The binder in this study covered a surface made mostly of loops, with a few strand residues alongside, on a bacterial PemK/MazF family toxin from a type II toxin-antitoxin system.

Target sequence: MLRKTKRKIVLAPFPFDDLSSDKIRPALRLTRIIGTHRQTVLAYITSKVPPSPLTSDLILDSSHPDFALTGLKITSTLRIHLLYTIANDHILRELGELPPAFDAEVDERLRSLFELAS

The starting minibinder had 79 residues and three helices: MTRKEELKELYEELAEYWVEARKAKTNEEKVEAYKKAQELIEDNNLDEIGYVGDGGLSDEEIRKIIADVYKEVYKKAFK

A model of the two together, with the target as the first chain:
């Protein structure tokens, strides 16, 4: 039986398409280390809060009592549809963790994104 | 003004814009509040500060300042 990976918030490079690549950004680590190439899947975190969030967006609100666990300094948006794979050794440092209160919301957004049965 | 005082003022102003967005009565007001928050973040690099020390303050001290500011702003706004 697989144990659920503890979701850490990390600082890692984000591969932008527009030649502004290698910009260092916060991200949510979604998976354990995978395979001989030691890769992991991250979800992008932006400091921008959209006025009309997508259903795959999750606001990490600085007013939440457990916000400090994230290691983020400002209200941020977890963009669950912006997933990317990176070699784990490219992660620069761990900032914190997803507060446990958000675990179910992340699960539901992942399930919905991939159109999986509950 | 000390760096600690400056950080307090910046993060107070930032949190007030997010409060403004939450209390906004129209979508236009909500959009404007988020725009002000974003401009403050960008003008002062509030999301990037390297996750390291600043102005003689350690990263831990900075995070404490921020947490205390948010607690006070949100306590007043949403009591």
């Amino acid at each position: 039986m697989l144990r659920k990976t503890k979701r850490k918030i990390v600082l890692a490079p984000f591969p932008f398409d527009d030649l502004s690549s290698d910009k260092i950004r916060p991200a949510l680590r979604l998976t354990r280390i995978i395979g001989t190439h030691r890769q992991t899947v991250l979800a992008y975190i932006t400091s921008k809060v959209p006025p009309s969030p997508l259903t795959s967006d999750l606001i990490l609100d600085s007013s939440h009592p457990d916000f400090a666990l994230t290691g983020l300094k400002i209200t941020s948006t977890l963009r669950i549809h912006l997933l990317y794979t990176i070699a784990n050794d490219h992660i620069l440092r761990e900032l914190g963790e997803l507060p446990p209160a958000f675990d179910a919301e992340v699960d539901e957004r992942l399930r919905s994104l991939f159109e999986l049965a509950s | 003004m000390t760096r600690k005082e400056e950080l307090k003022e910046l993060y107070e102003e930032l949190a007030e814009y997010w409060v403004e967005a939450r209390k906004a009565k129209t979508n236009e007001e909500k959009v404007e509040a988020y725009k002000k928050a974003q401009e403050l973040i960008e003008d002062n690099n509030l999301d990037e500060i390297g996750y390291v020390g600043d102005g003689g303050l350690s990263d831990e001290e900075i995070r404490k300042i921020i947490a205390d500011v948010y607690k006070e702003v949100y306590k007043k706004a949403f009591k």

All structures and outcomes here were computed, and none was measured in an assay. Each trial mutated the template, meaning the best design so far, and was compared with it.

It was through L14F and W18L that the binder was modified in trial 1, and its predicted affinity fell sharply. Both sites lay in the first helix. F14 still rested on the target's I74, but L18 touched only T75, where tryptophan had covered both. Losing that broad ring may have been costly.

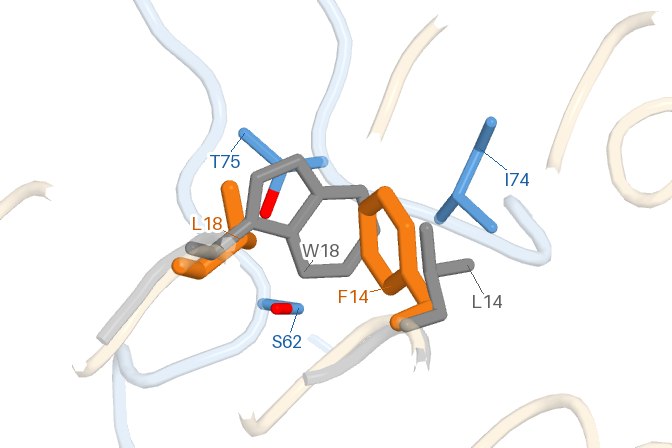
W18L and L14F near target S62, I74 and T75, with old side chains gray, new ones orange and target residues blue. Throughout, dashed lines are the polar contacts of just the one model drawn; the description keeps to bonds found in a majority of the models.

With W18S and R22Y introduced in trial 2, modelled affinity dropped steeply. The small serine only grazed the target's S62 and T75, and Y22 found no lasting partner. The binder's V31 and Y34 also left target P51, suggesting a disturbance that spread to the second helix.

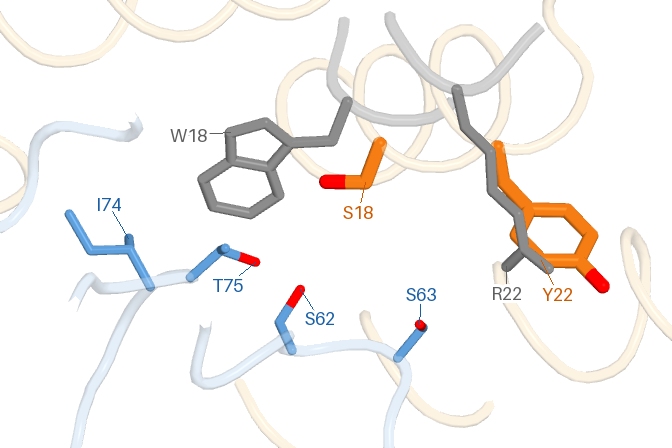
W18S and R22Y beside target S62, S63, I74 and T75.

For Y51E and Y70Q in trial 3, the predicted binding outlook was strongly negative. In the binder's loop, Y51 had leaned on target K73 and L95, whereas glutamate made no consistent contact. In the third helix, Q70 kept the hydrogen bond to the target's K73 backbone but lost the packing against S62. Either missing ring could have mattered.

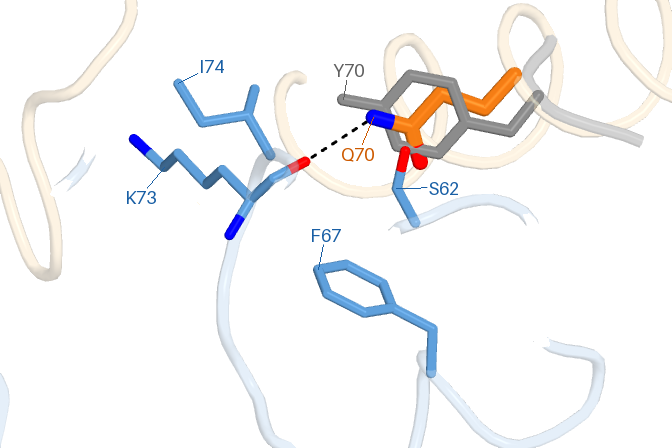
Y70Q with target S62, F67, K73 and I74.

As a result of L14W and I66D in trial 4, much of the expected affinity was lost. The binder could no longer be placed reliably. L14 had lain against target I74, and I66 against K73. Tryptophan may have been too bulky, and aspartate would be a poor partner for the lysine's hydrocarbon stem.

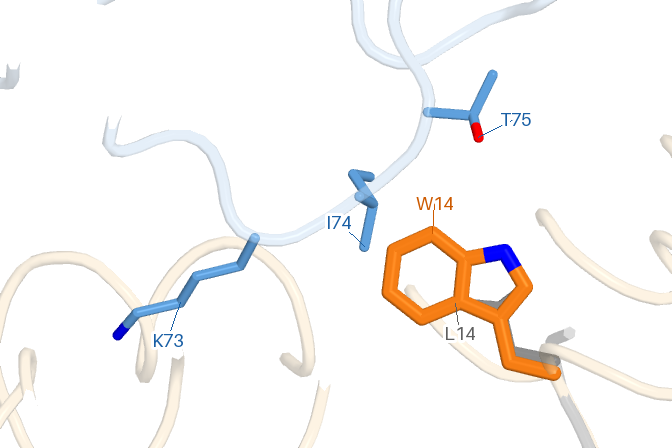
L14W laid onto the template's pose, near target K73, I74 and T75.

In the W18Y, N27Q and D59E variant of trial 5, predicted recognition of the target was better. Y18 gave up target I74 but stayed on T75 and hydrogen-bonded to its backbone. Q27, in the second helix, made new hydrogen bonds to target S52 and the P51 backbone. E59, in the third, formed a salt bridge with target R93, which aspartate had only brushed. An extra methylene plausibly brought each of these two within reach. No mutation could be credited alone, and all three entered the template.

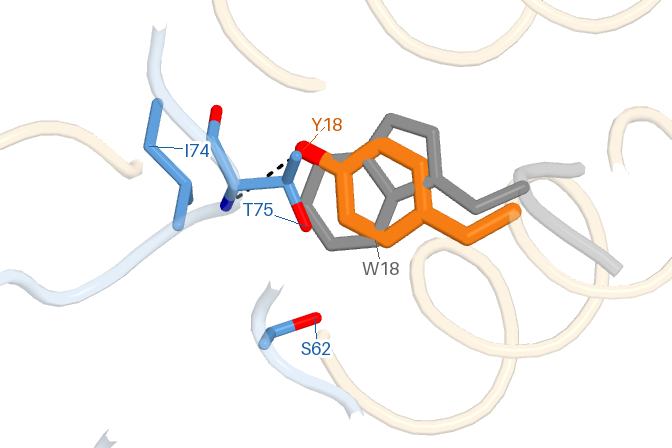
W18Y alongside target S62, I74 and T75.

Following I41F and R63K in trial 6, the modelled complex was far less stable. F41, in the second helix, still met target I74, although the binder's D47 no longer did. R63 had packed against target G71 and hydrogen-bonded to its backbone. Lysine did neither, while keeping a positive charge that was probably unwelcome near target R93.

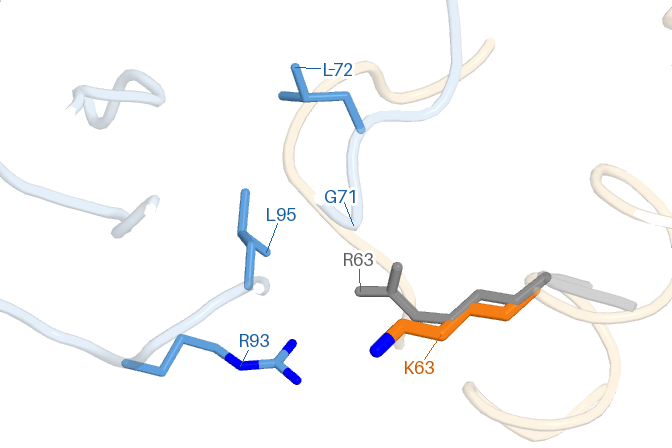
R63K among target G71, L72, R93 and L95.

Trial 7 modified the binder through Y11E and E59Q, and predicted affinity plunged. No dependable binding arrangement emerged. Y11, in the first helix, had only skimmed target K73 and I74, though it may have supported the binder's fold. Neutral glutamine at 59 could not preserve the salt bridge to target R93.

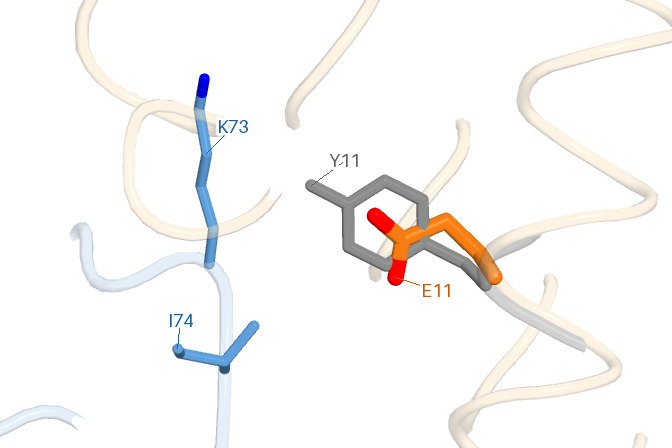
Y11E overlaid on the template's pose, beside target K73 and I74.

With L14I and V31S introduced in trial 8, computed affinity fell. S31 still touched target P51, though with less nonpolar surface than valine. I14 and the binder's D47 both lost hold of target I74. Isoleucine branches closer to the backbone than leucine, so shape may have mattered at 14.

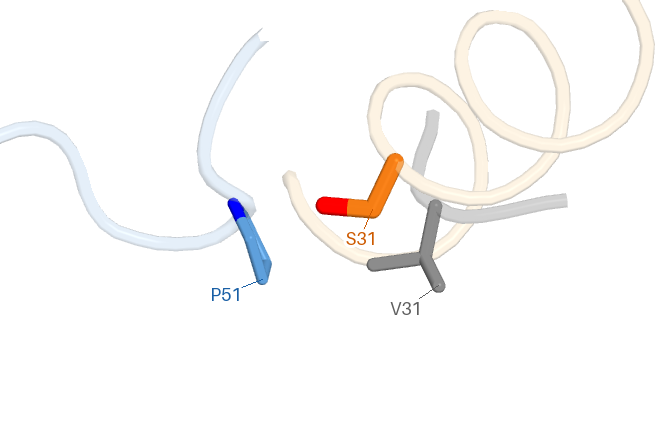
V31S against target P51.

The predicted outlook for D47L, E59P and I66M in trial 9 was very poor. The binder's position became uncertain. Its loop residue D47 had packed against target I74, and in the starting design had also paired with R25 and hydrogen-bonded to S47, which leucine cannot do. Proline removed the charge facing target R93 and may have strained the third helix, while methionine changed the shape offered to K73.

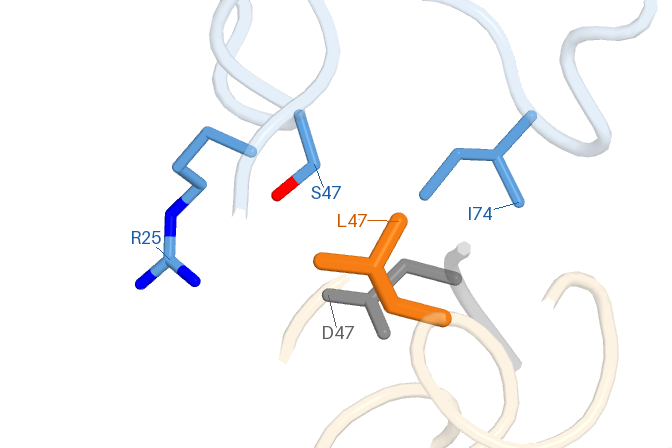
D47L with target R25, S47 and I74.

As a result of Q27F and I66Q in trial 10, modelled affinity declined greatly. F27 lay against target P51 and S52 but could not reproduce glutamine's hydrogen bonds. Q66 stayed on target K73 and even bonded to its backbone, while the binder's R63 lost its bond to target G71. The new contacts apparently did not repay those losses.

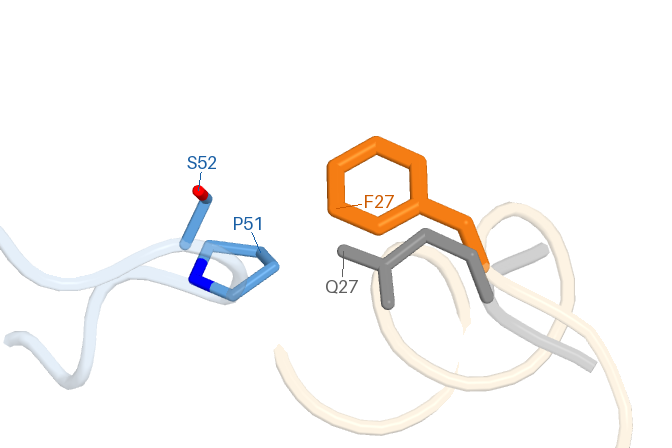
Q27F next to target P51 and S52.

In trial 11, the Y51H and R63F variant was predicted to recognize the target better. H51 made no lasting contact, giving up tyrosine's packing on target L92, and the binder's Q27 lost its bond to the target's P51 backbone. F63 traded arginine's hydrogen bond for packing across target G71 and K73, and removed a positive charge near R93. That seemed the likelier source of the gain, though it was not tested alone. Both mutations joined the template.

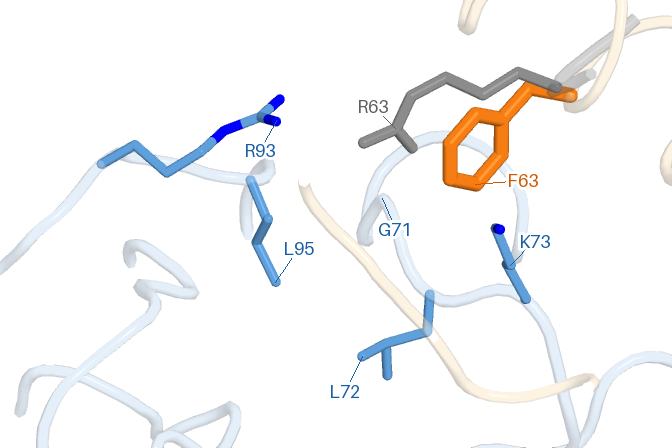
R63F with target G71, L72, K73, R93 and L95.

Following L46A, E59K and I62E in trial 12, the complex was expected to be much less stable. The binder had no convincing placement. Lysine at 59 would set like charges together at target R93. L46, in the loop, and I62, in the third helix, had scarcely touched the target, but may have helped hold the binder together.

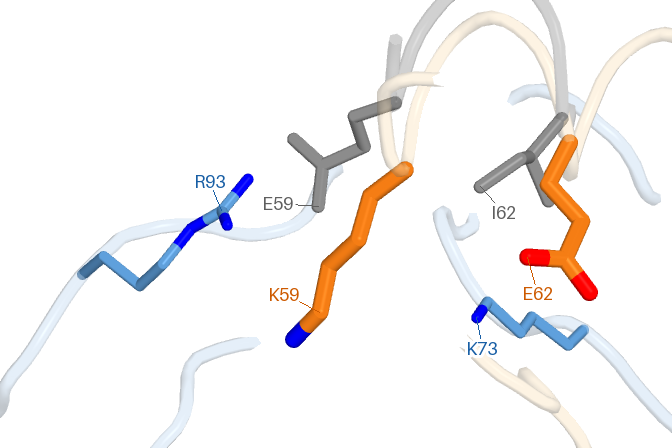
E59K and I62E superposed on the template's pose, near target K73 and R93.

Through Q38L and F63M in trial 13, the binder lost much of its predicted affinity. It also settled in a different orientation. Position 38, in the second helix, moved from target K48 to the hydrophobic I24 and L92. M63 left target G71 and K73 and just grazed K48. Leucine may have favored a competing patch as the ring at 63 disappeared.

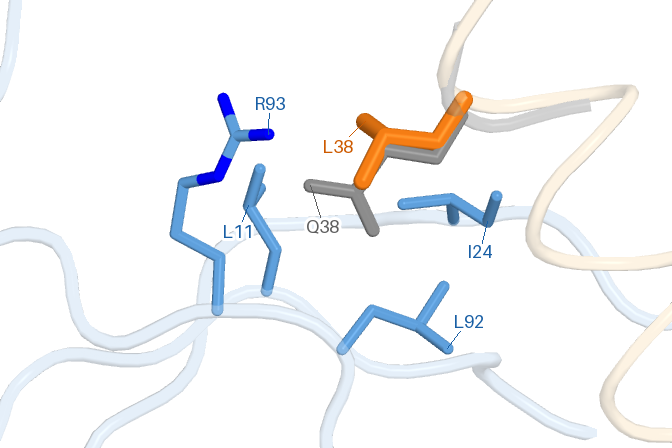
Q38L with the old binder laid onto the new pose, near target L11, I24, L92 and R93.

With R22K and G50R introduced in trial 14, modelled affinity held roughly steady. K22 kept arginine's salt bridge to target D61 but lost its hydrogen bond to S63. In the loop, R50 reached target I24, and the neighboring I49 picked up target L11 and P26. Gains and losses may have cancelled, and the template stayed unchanged.

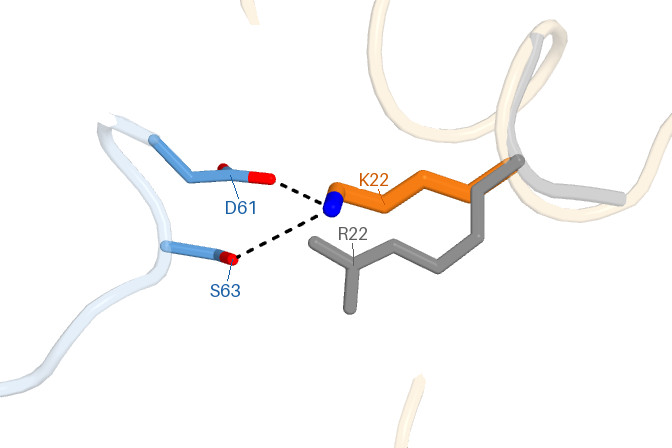
R22K facing target D61 and S63.

For Y18D and K30N in trial 15, the computed outlook was decidedly negative. No trustworthy pose was found. Y18 had packed and hydrogen-bonded at target T75, and K30, in the second helix, had rested on target P51. Both replacements were short and polar, and probably could not cover those surfaces.

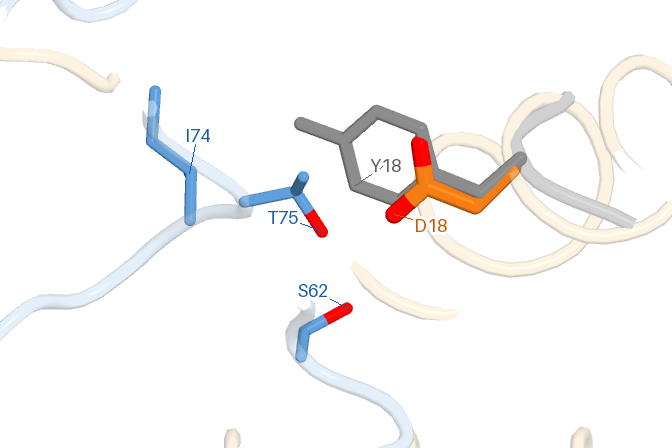
Y18D placed on the template's pose, by target S62, I74 and T75.

As a result of Y18P and Y34F in trial 16, predicted affinity suffered a large loss. P18 made only glancing contact with target T75 and D61 to S63, while F34 kept target V49 but lost P51. The binder's R22 and Q27 also lost their links to target D61 and S52. Proline may have distorted the first helix.

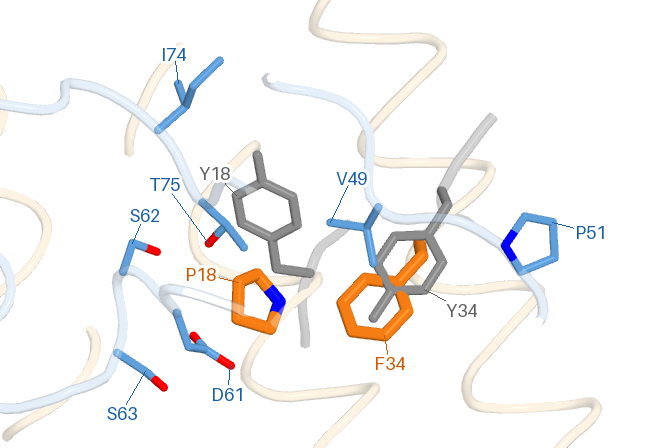
Y18P and Y34F with target V49, P51, D61, S62, S63, I74 and T75.

The best design overall was the one from trial 11, carrying W18Y, N27Q, Y51H, D59E and R63F. Its interface was modelled with confidence, and it was predicted to bind better than the starting design.

Final sequence: MTRKEELKELYEELAEYYVEARKAKTQEEKVEAYKKAQELIEDNNLDEIGHVGDGGLSEEEIFKIIADVYKEVYKKAFK

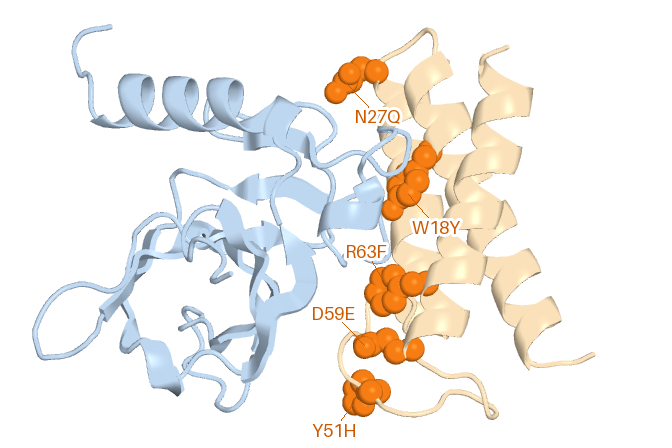
The whole final complex, with the target pale blue, the binder pale orange and side chains that differ from the start as orange spheres.

The predictions favored a binder that wrapped the target's G71 to T75 loop in nonpolar and aromatic side chains. Binder L14 and I41 met I74, while F63, I66 and Y70 met K73. An aromatic residue at binder position 18 covered T75, with tyrosine adding a backbone hydrogen bond. Nearby, binder K30, V31 and Y34 packed on target P51, and Y70 and Y74 on target S62.

Around this packing, the favored design matched charges and hydrogen bonds. Acidic residues at binder positions 47 and 59 faced target R25 and R93, arginine or lysine at 22 faced target D61, and glutamine at 27 reached target S52.

Because mutations always came in groups, the warnings are inferences. The predictions argued against losing the ring at binder position 18, removing the acid at 47 or 59, reshaping L14 or I66, placing positive charge near target R93, and putting proline in the helices.